User: The target is a MIP18 family-like domain-containing protein from Lactobacillales: MRDDIKLNVRAKAISDQLVDQLETVYDTEIGLDIYNLGLIYEINLDADGHCKIITTFTEIACGCMDTVPNDIINALTQIDGINKVSVEVVWTPKWEVTRISRIGRAELGIAVR

The starting design is a 73-residue minibinder: SEDEEEIRELLREIYRLAREHRADFYFPFPTPKGVIIIRYRGAGGEESEEVREELERLAERLEEALERRERRR

Where do they meet?

Reply: Binder residues V35, I37 and R39 form backbone hydrogen bonds with target V85, V87 and V89, pairing strand with strand. Alongside, binder L11, Y15, I38 and Y40 gather around target M65 and W91, while binder E4, R8 and R69 lie near the acidic target D66. All structures and binding effects here are computed, not measured.

User: True or false: compared with the starting design, R8->Y in the binder changes binding very little.

Reply: True, as predicted. R8, in the first helix, forms salt bridges with target E29 and D66 and a hydrogen bond to the backbone of target G63. Tyrosine instead rests against target A61 and C62, and binder K33 loses its backbone bond to target V85. The new packing may offset these losses. The starting design remains the parent, on which further mutations are made.

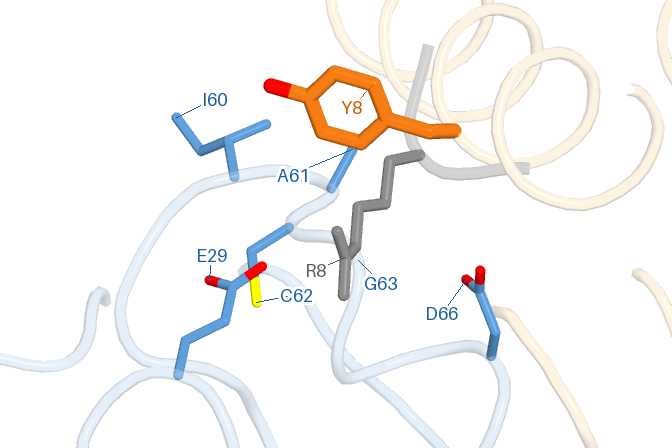
R8->Y near target E29, I60, A61, C62, G63 and D66, with the old side chain gray, the new one orange and target residues blue. These views use one predicted model apiece and draw its polar contacts as dashes; the discussion ignores those that don't recur across predictions.

User: After R12->A and I38->R, does the binder bind more or less avidly?

Reply: Far less avidly, the predictions suggest, and no reliable bound structure emerges. In the parent, R12 only grazes target C62, whereas I38 sits against target M65 and W91. A charge in that hydrophobic patch is the likelier culprit, though the two mutations aren't separated.

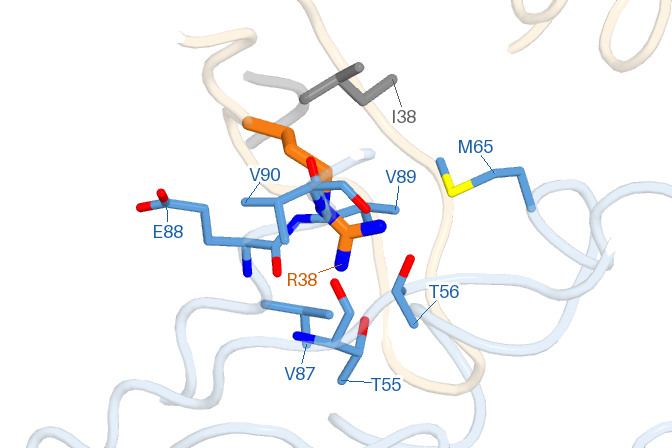
I38->R laid onto the parent's pose, near target M65, V87, E88 and V89.

User: Up, down, or flat: binding after Y15->W?

Reply: Down, by prediction. Both rings reach from the first helix to target W91, and binder I7 and R8 even gain packing against target D66 and G63, respectively. The contacts don't explain the loss.

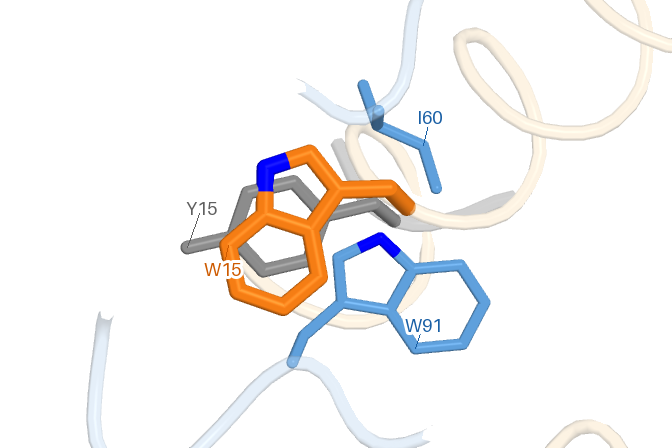
Y15->W beside target I60 and W91.

User: Is the design with Y15->F and V35->A a gain or a loss for binding?

Reply: A predicted gain, and it becomes the parent. Where tyrosine meets only target W91, F15 also reaches target I60 and M65, perhaps because a ring without a hydroxyl suits these nonpolar neighbors. On the strand, A35 keeps the backbone bonds to target V85 and V87 but gives up valine's contact with target S86. Binder R8 also settles against target G63. This design alone can't divide the credit.

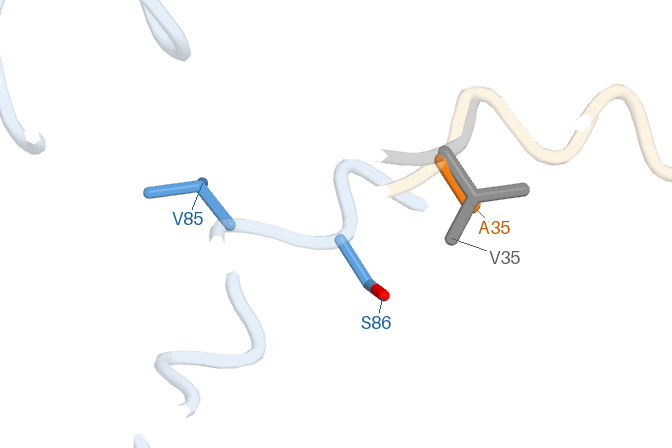
V35->A beside target V85 and S86.

User: Would F15->I with G34->M disrupt binding?

Reply: Yes, predicted binding is severely disrupted, with no dependable placement on the target. Isoleucine removes the ring that meets target I60, M65 and W91. Methionine replaces a loop glycine that only brushes target K84 and V85 but may allow a bend other residues resist. Either could be responsible.

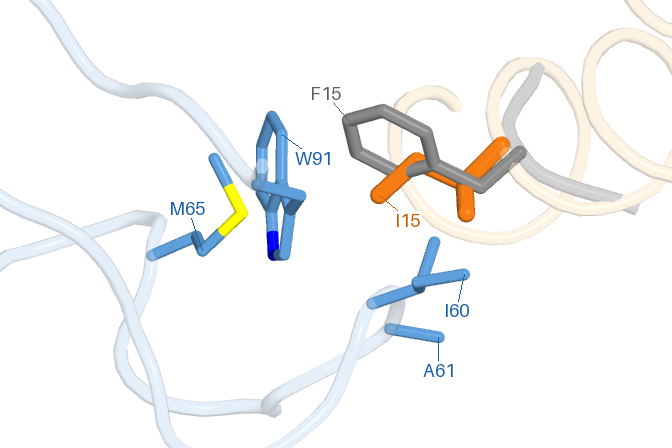
F15->I laid onto the parent's pose, among target I60, A61, M65 and W91.

User: Would you expect K33->N with A35->V to help the binder engage?

Reply: No, it is expected to hinder engagement. In the parent's loop, K33 lies against target I73 and hydrogen-bonds to target N74, while asparagine keeps only the backbone bond to target V85. V35 preserves the strand pairing. Elsewhere, binder F15 loses target M65 and binder R69 gains packing against target D66.

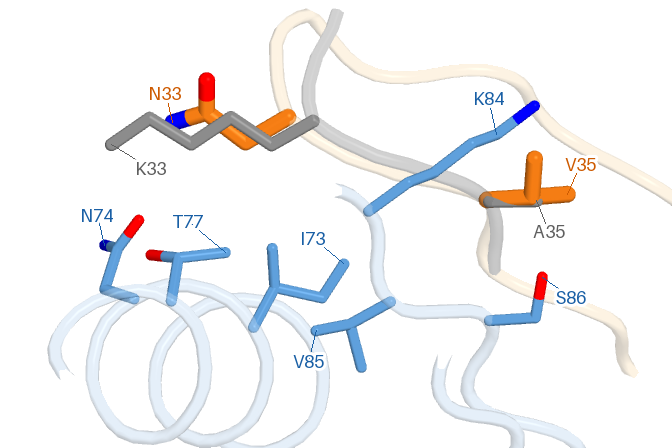
K33->N and A35->V near target I73, N74, V85 and S86.

User: True or false: compared with the parent, I36->F changes binding very little.

Reply: False; modelled binding deteriorates. I36, on the binder's strand, touches target P69, and phenylalanine adds target V89. The ring may fit this space less comfortably despite reaching further.

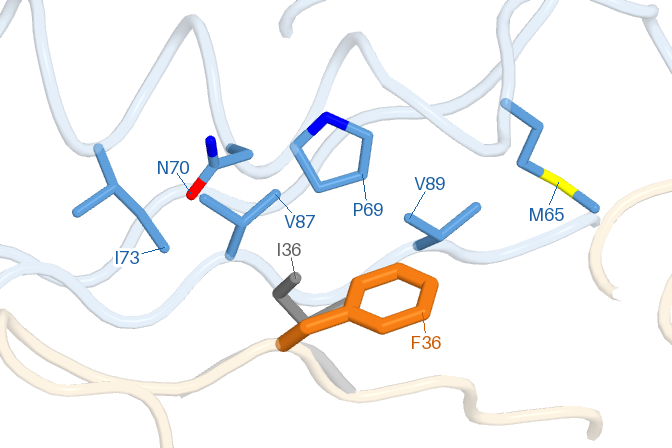
I36->F among target M65, P69, I73, V87 and V89.

User: After R39->L, does the binder hold the target more or less avidly?

Reply: Less avidly, by prediction. Leucine keeps the backbone bond to target V89 and adds contact with target V90, but loses arginine's salt bridge to target E88. The charge pair seems worth more than the added hydrophobic contact.

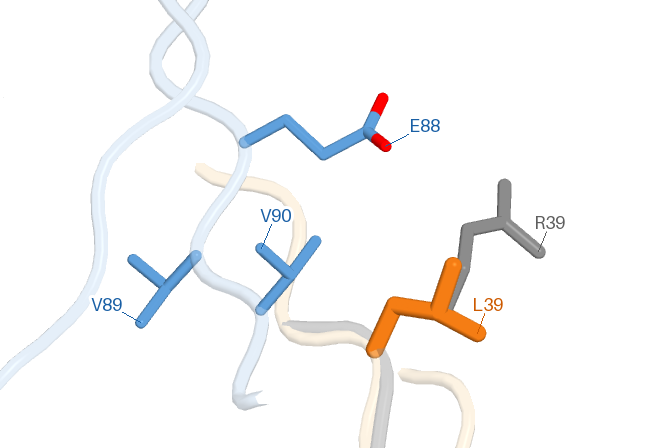
R39->L beside target E88, V89 and V90.

User: Up, down, or flat: binding after A35->V alone?

Reply: Sharply down, as computed. The backbone bonds to target V85 and V87 persist, but again binder F15 loses target M65 while binder R69 gains packing against target D66. The branched side chain may shift how the binder sits. This isolates alanine's value in this parent, and suggests that K33->N isn't what drives the earlier, milder loss.

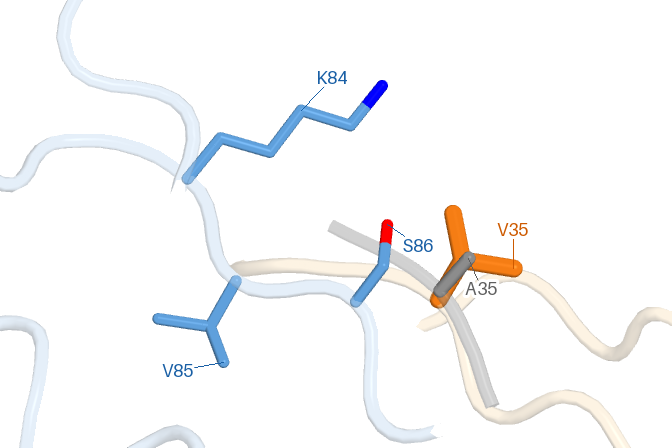
A35->V beside target K84, V85 and S86.

User: Is A35->T with I36->A a gain or a loss, in your view?

Reply: A large predicted loss, leaving no trustworthy complex to inspect. Threonine branches like valine, and alanine at 36 trims away the side chain that meets target P69. Both could unsettle the paired strand.

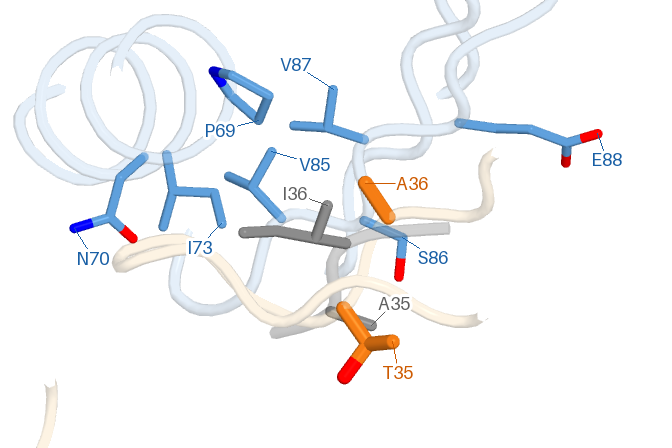
A35->T and I36->A laid onto the parent's pose, near target P69, V85, S86 and V87.

User: Would G34->A with R39->K disrupt binding?

Reply: Yes, badly, according to the prediction, and the bound arrangement becomes uncertain. Lysine keeps the positive charge but may not reproduce arginine's bridge to target E88. Alanine may strain the loop beside target K84 and V85. Neither can be blamed alone.

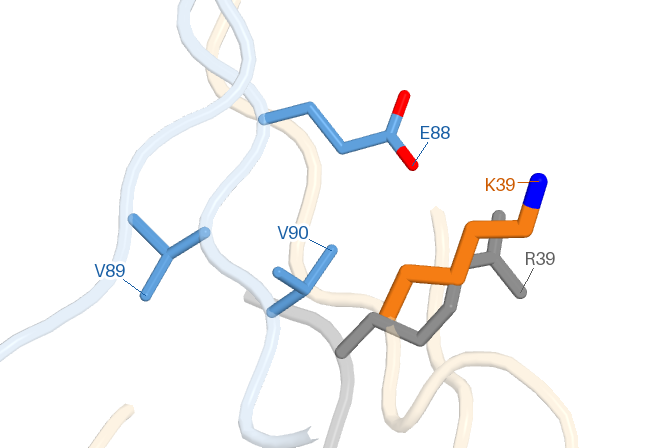
R39->K beside target E88, V89 and V90.

User: Would you expect A35->W with I37->R to help engagement?

Reply: No, it is predicted to hinder it greatly, with no convincing bound structure. In the parent, these positions supply backbone bonds to target V85, V87 and V89, and I37 leans on target E88. Arginine could in principle pair with that glutamate, but tryptophan adds bulk where even valine seems too much.

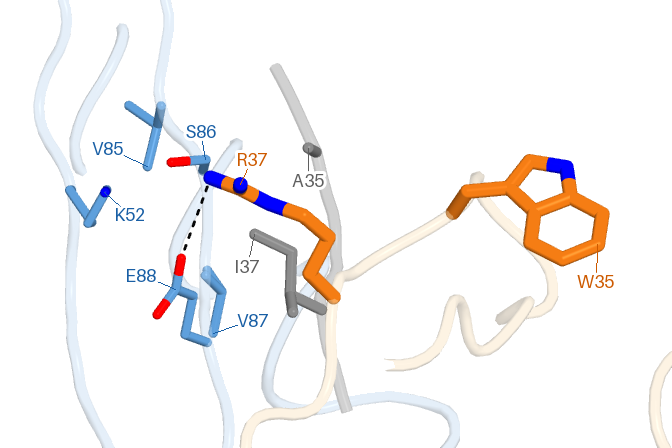
I37->R and A35->W near target K52, V85, S86, V87 and E88.

User: True or false: F15->I with G34->K changes binding very little.

Reply: False; computed binding deteriorates greatly, and the binder can't be placed with confidence. Once more, the ring facing target I60, M65 and W91 disappears together with the loop glycine, so their effects remain entangled.

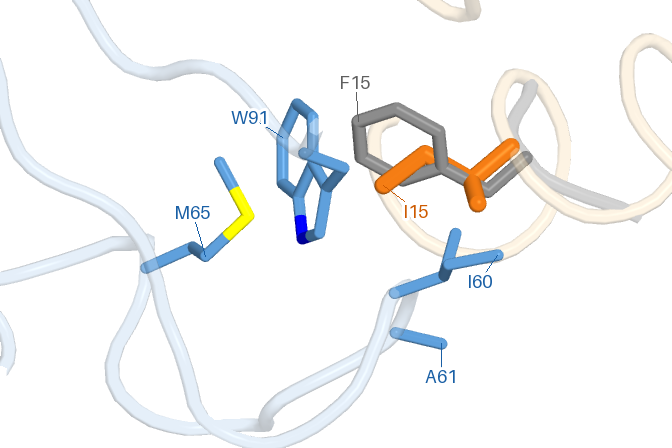
F15->I overlaid on the parent's pose, with target I60, A61, M65 and W91.

User: After E4->N, does the binder bind more or less avidly?

Reply: More avidly, the prediction indicates, and this design becomes the parent. E4, in the first helix, holds a negative charge close to target D66. Neutral asparagine only skims target D66 and T67, so the gain probably comes from relieving repulsion.

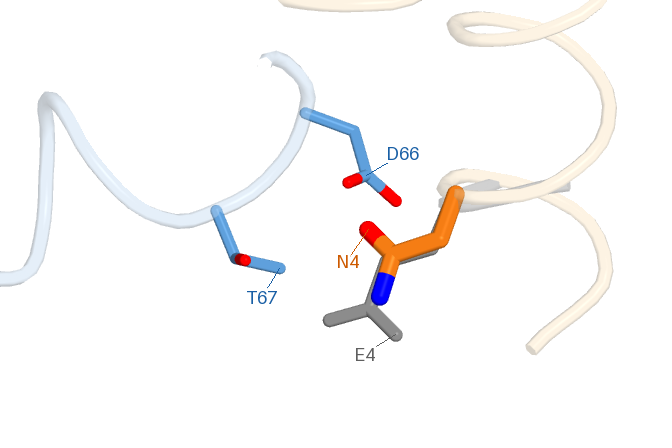
E4->N beside target D66 and T67.

User: Up, down, or flat: binding after F15->S?

Reply: Down, as modelled. Serine retains target W91 but loses target I60 and M65. Binder R19 also loses target I60, while binder I38 picks up target V89. A small polar side chain probably leaves the hydrophobic patch underfilled.

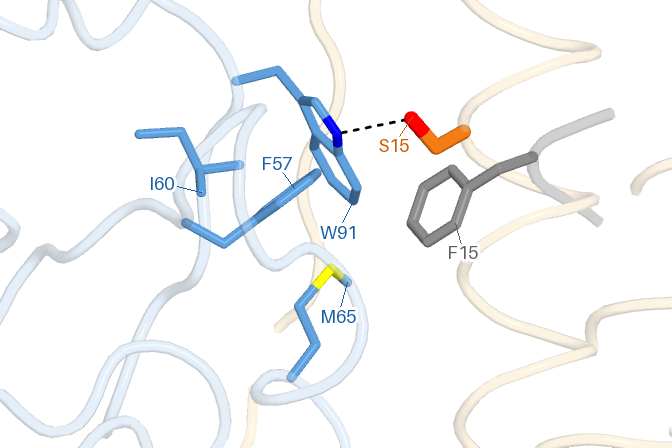
F15->S among target F57, I60, M65 and W91.

User: Is I38->L a gain or a loss?

Reply: Neither; a predicted wash, so the parent stays. This strand position trades contact with target M65 and W91 for target V89. A hydrophobic side chain of the same size appears to serve about as well.

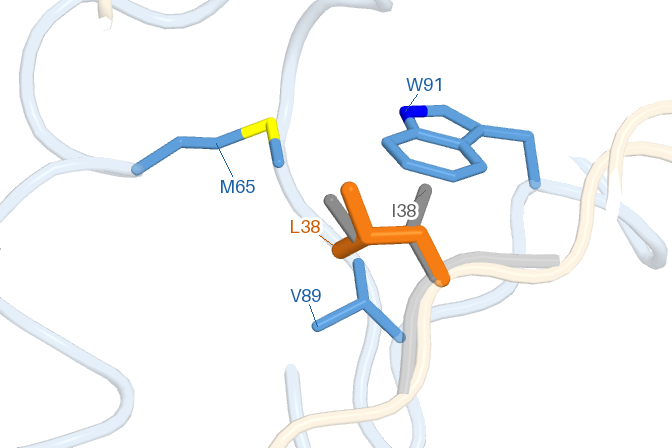
I38->L beside target M65, V89 and W91.

User: Which design is best overall?

Reply: The one carrying E4->N, Y15->F and V35->A, which has a confidently modelled interface and is predicted to bind far better than the start: SEDNEEIRELLREIFRLAREHRADFYFPFPTPKGAIIIRYRGAGGEESEEVREELERLAERLEEALERRERRR

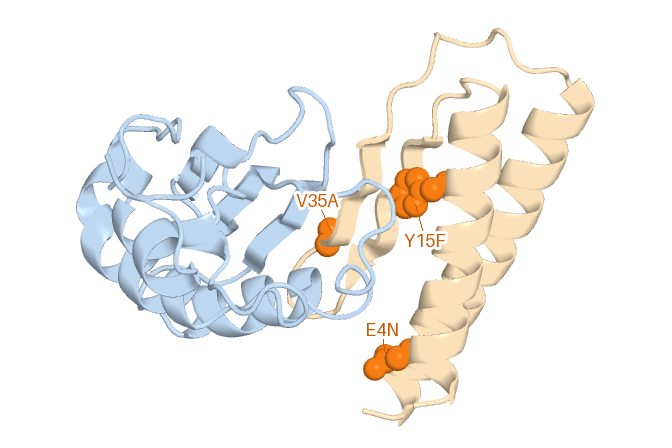
The final complex, with the target pale blue, the binder pale orange and side chains that differ from the start as orange spheres.

User: What does this target want from a binder?

Reply: The predictions favor a strand whose positions 35, 37 and 39 pair with the backbone of target V85, V87 and V89. Along it, they prefer a small alanine at 35, isoleucine over phenylalanine at 36 against target P69, and arginine at 39 opposite target E88. Position 38 accepts isoleucine or leucine.

From the first helix, they favor phenylalanine at 15, spanning target I60, M65 and W91, over tryptophan or serine. Near target D66, neutral asparagine at 4 beats glutamate, while position 8 tolerates exchanging its salt bridges for tyrosine's packing.

They argue against added bulk at 35 or 36, losing the salt bridge at 39, and placing an acid beside target D66. Replacing binder G34 or putting a charge at 37 or 38 also looks risky, though that evidence comes only from paired mutations.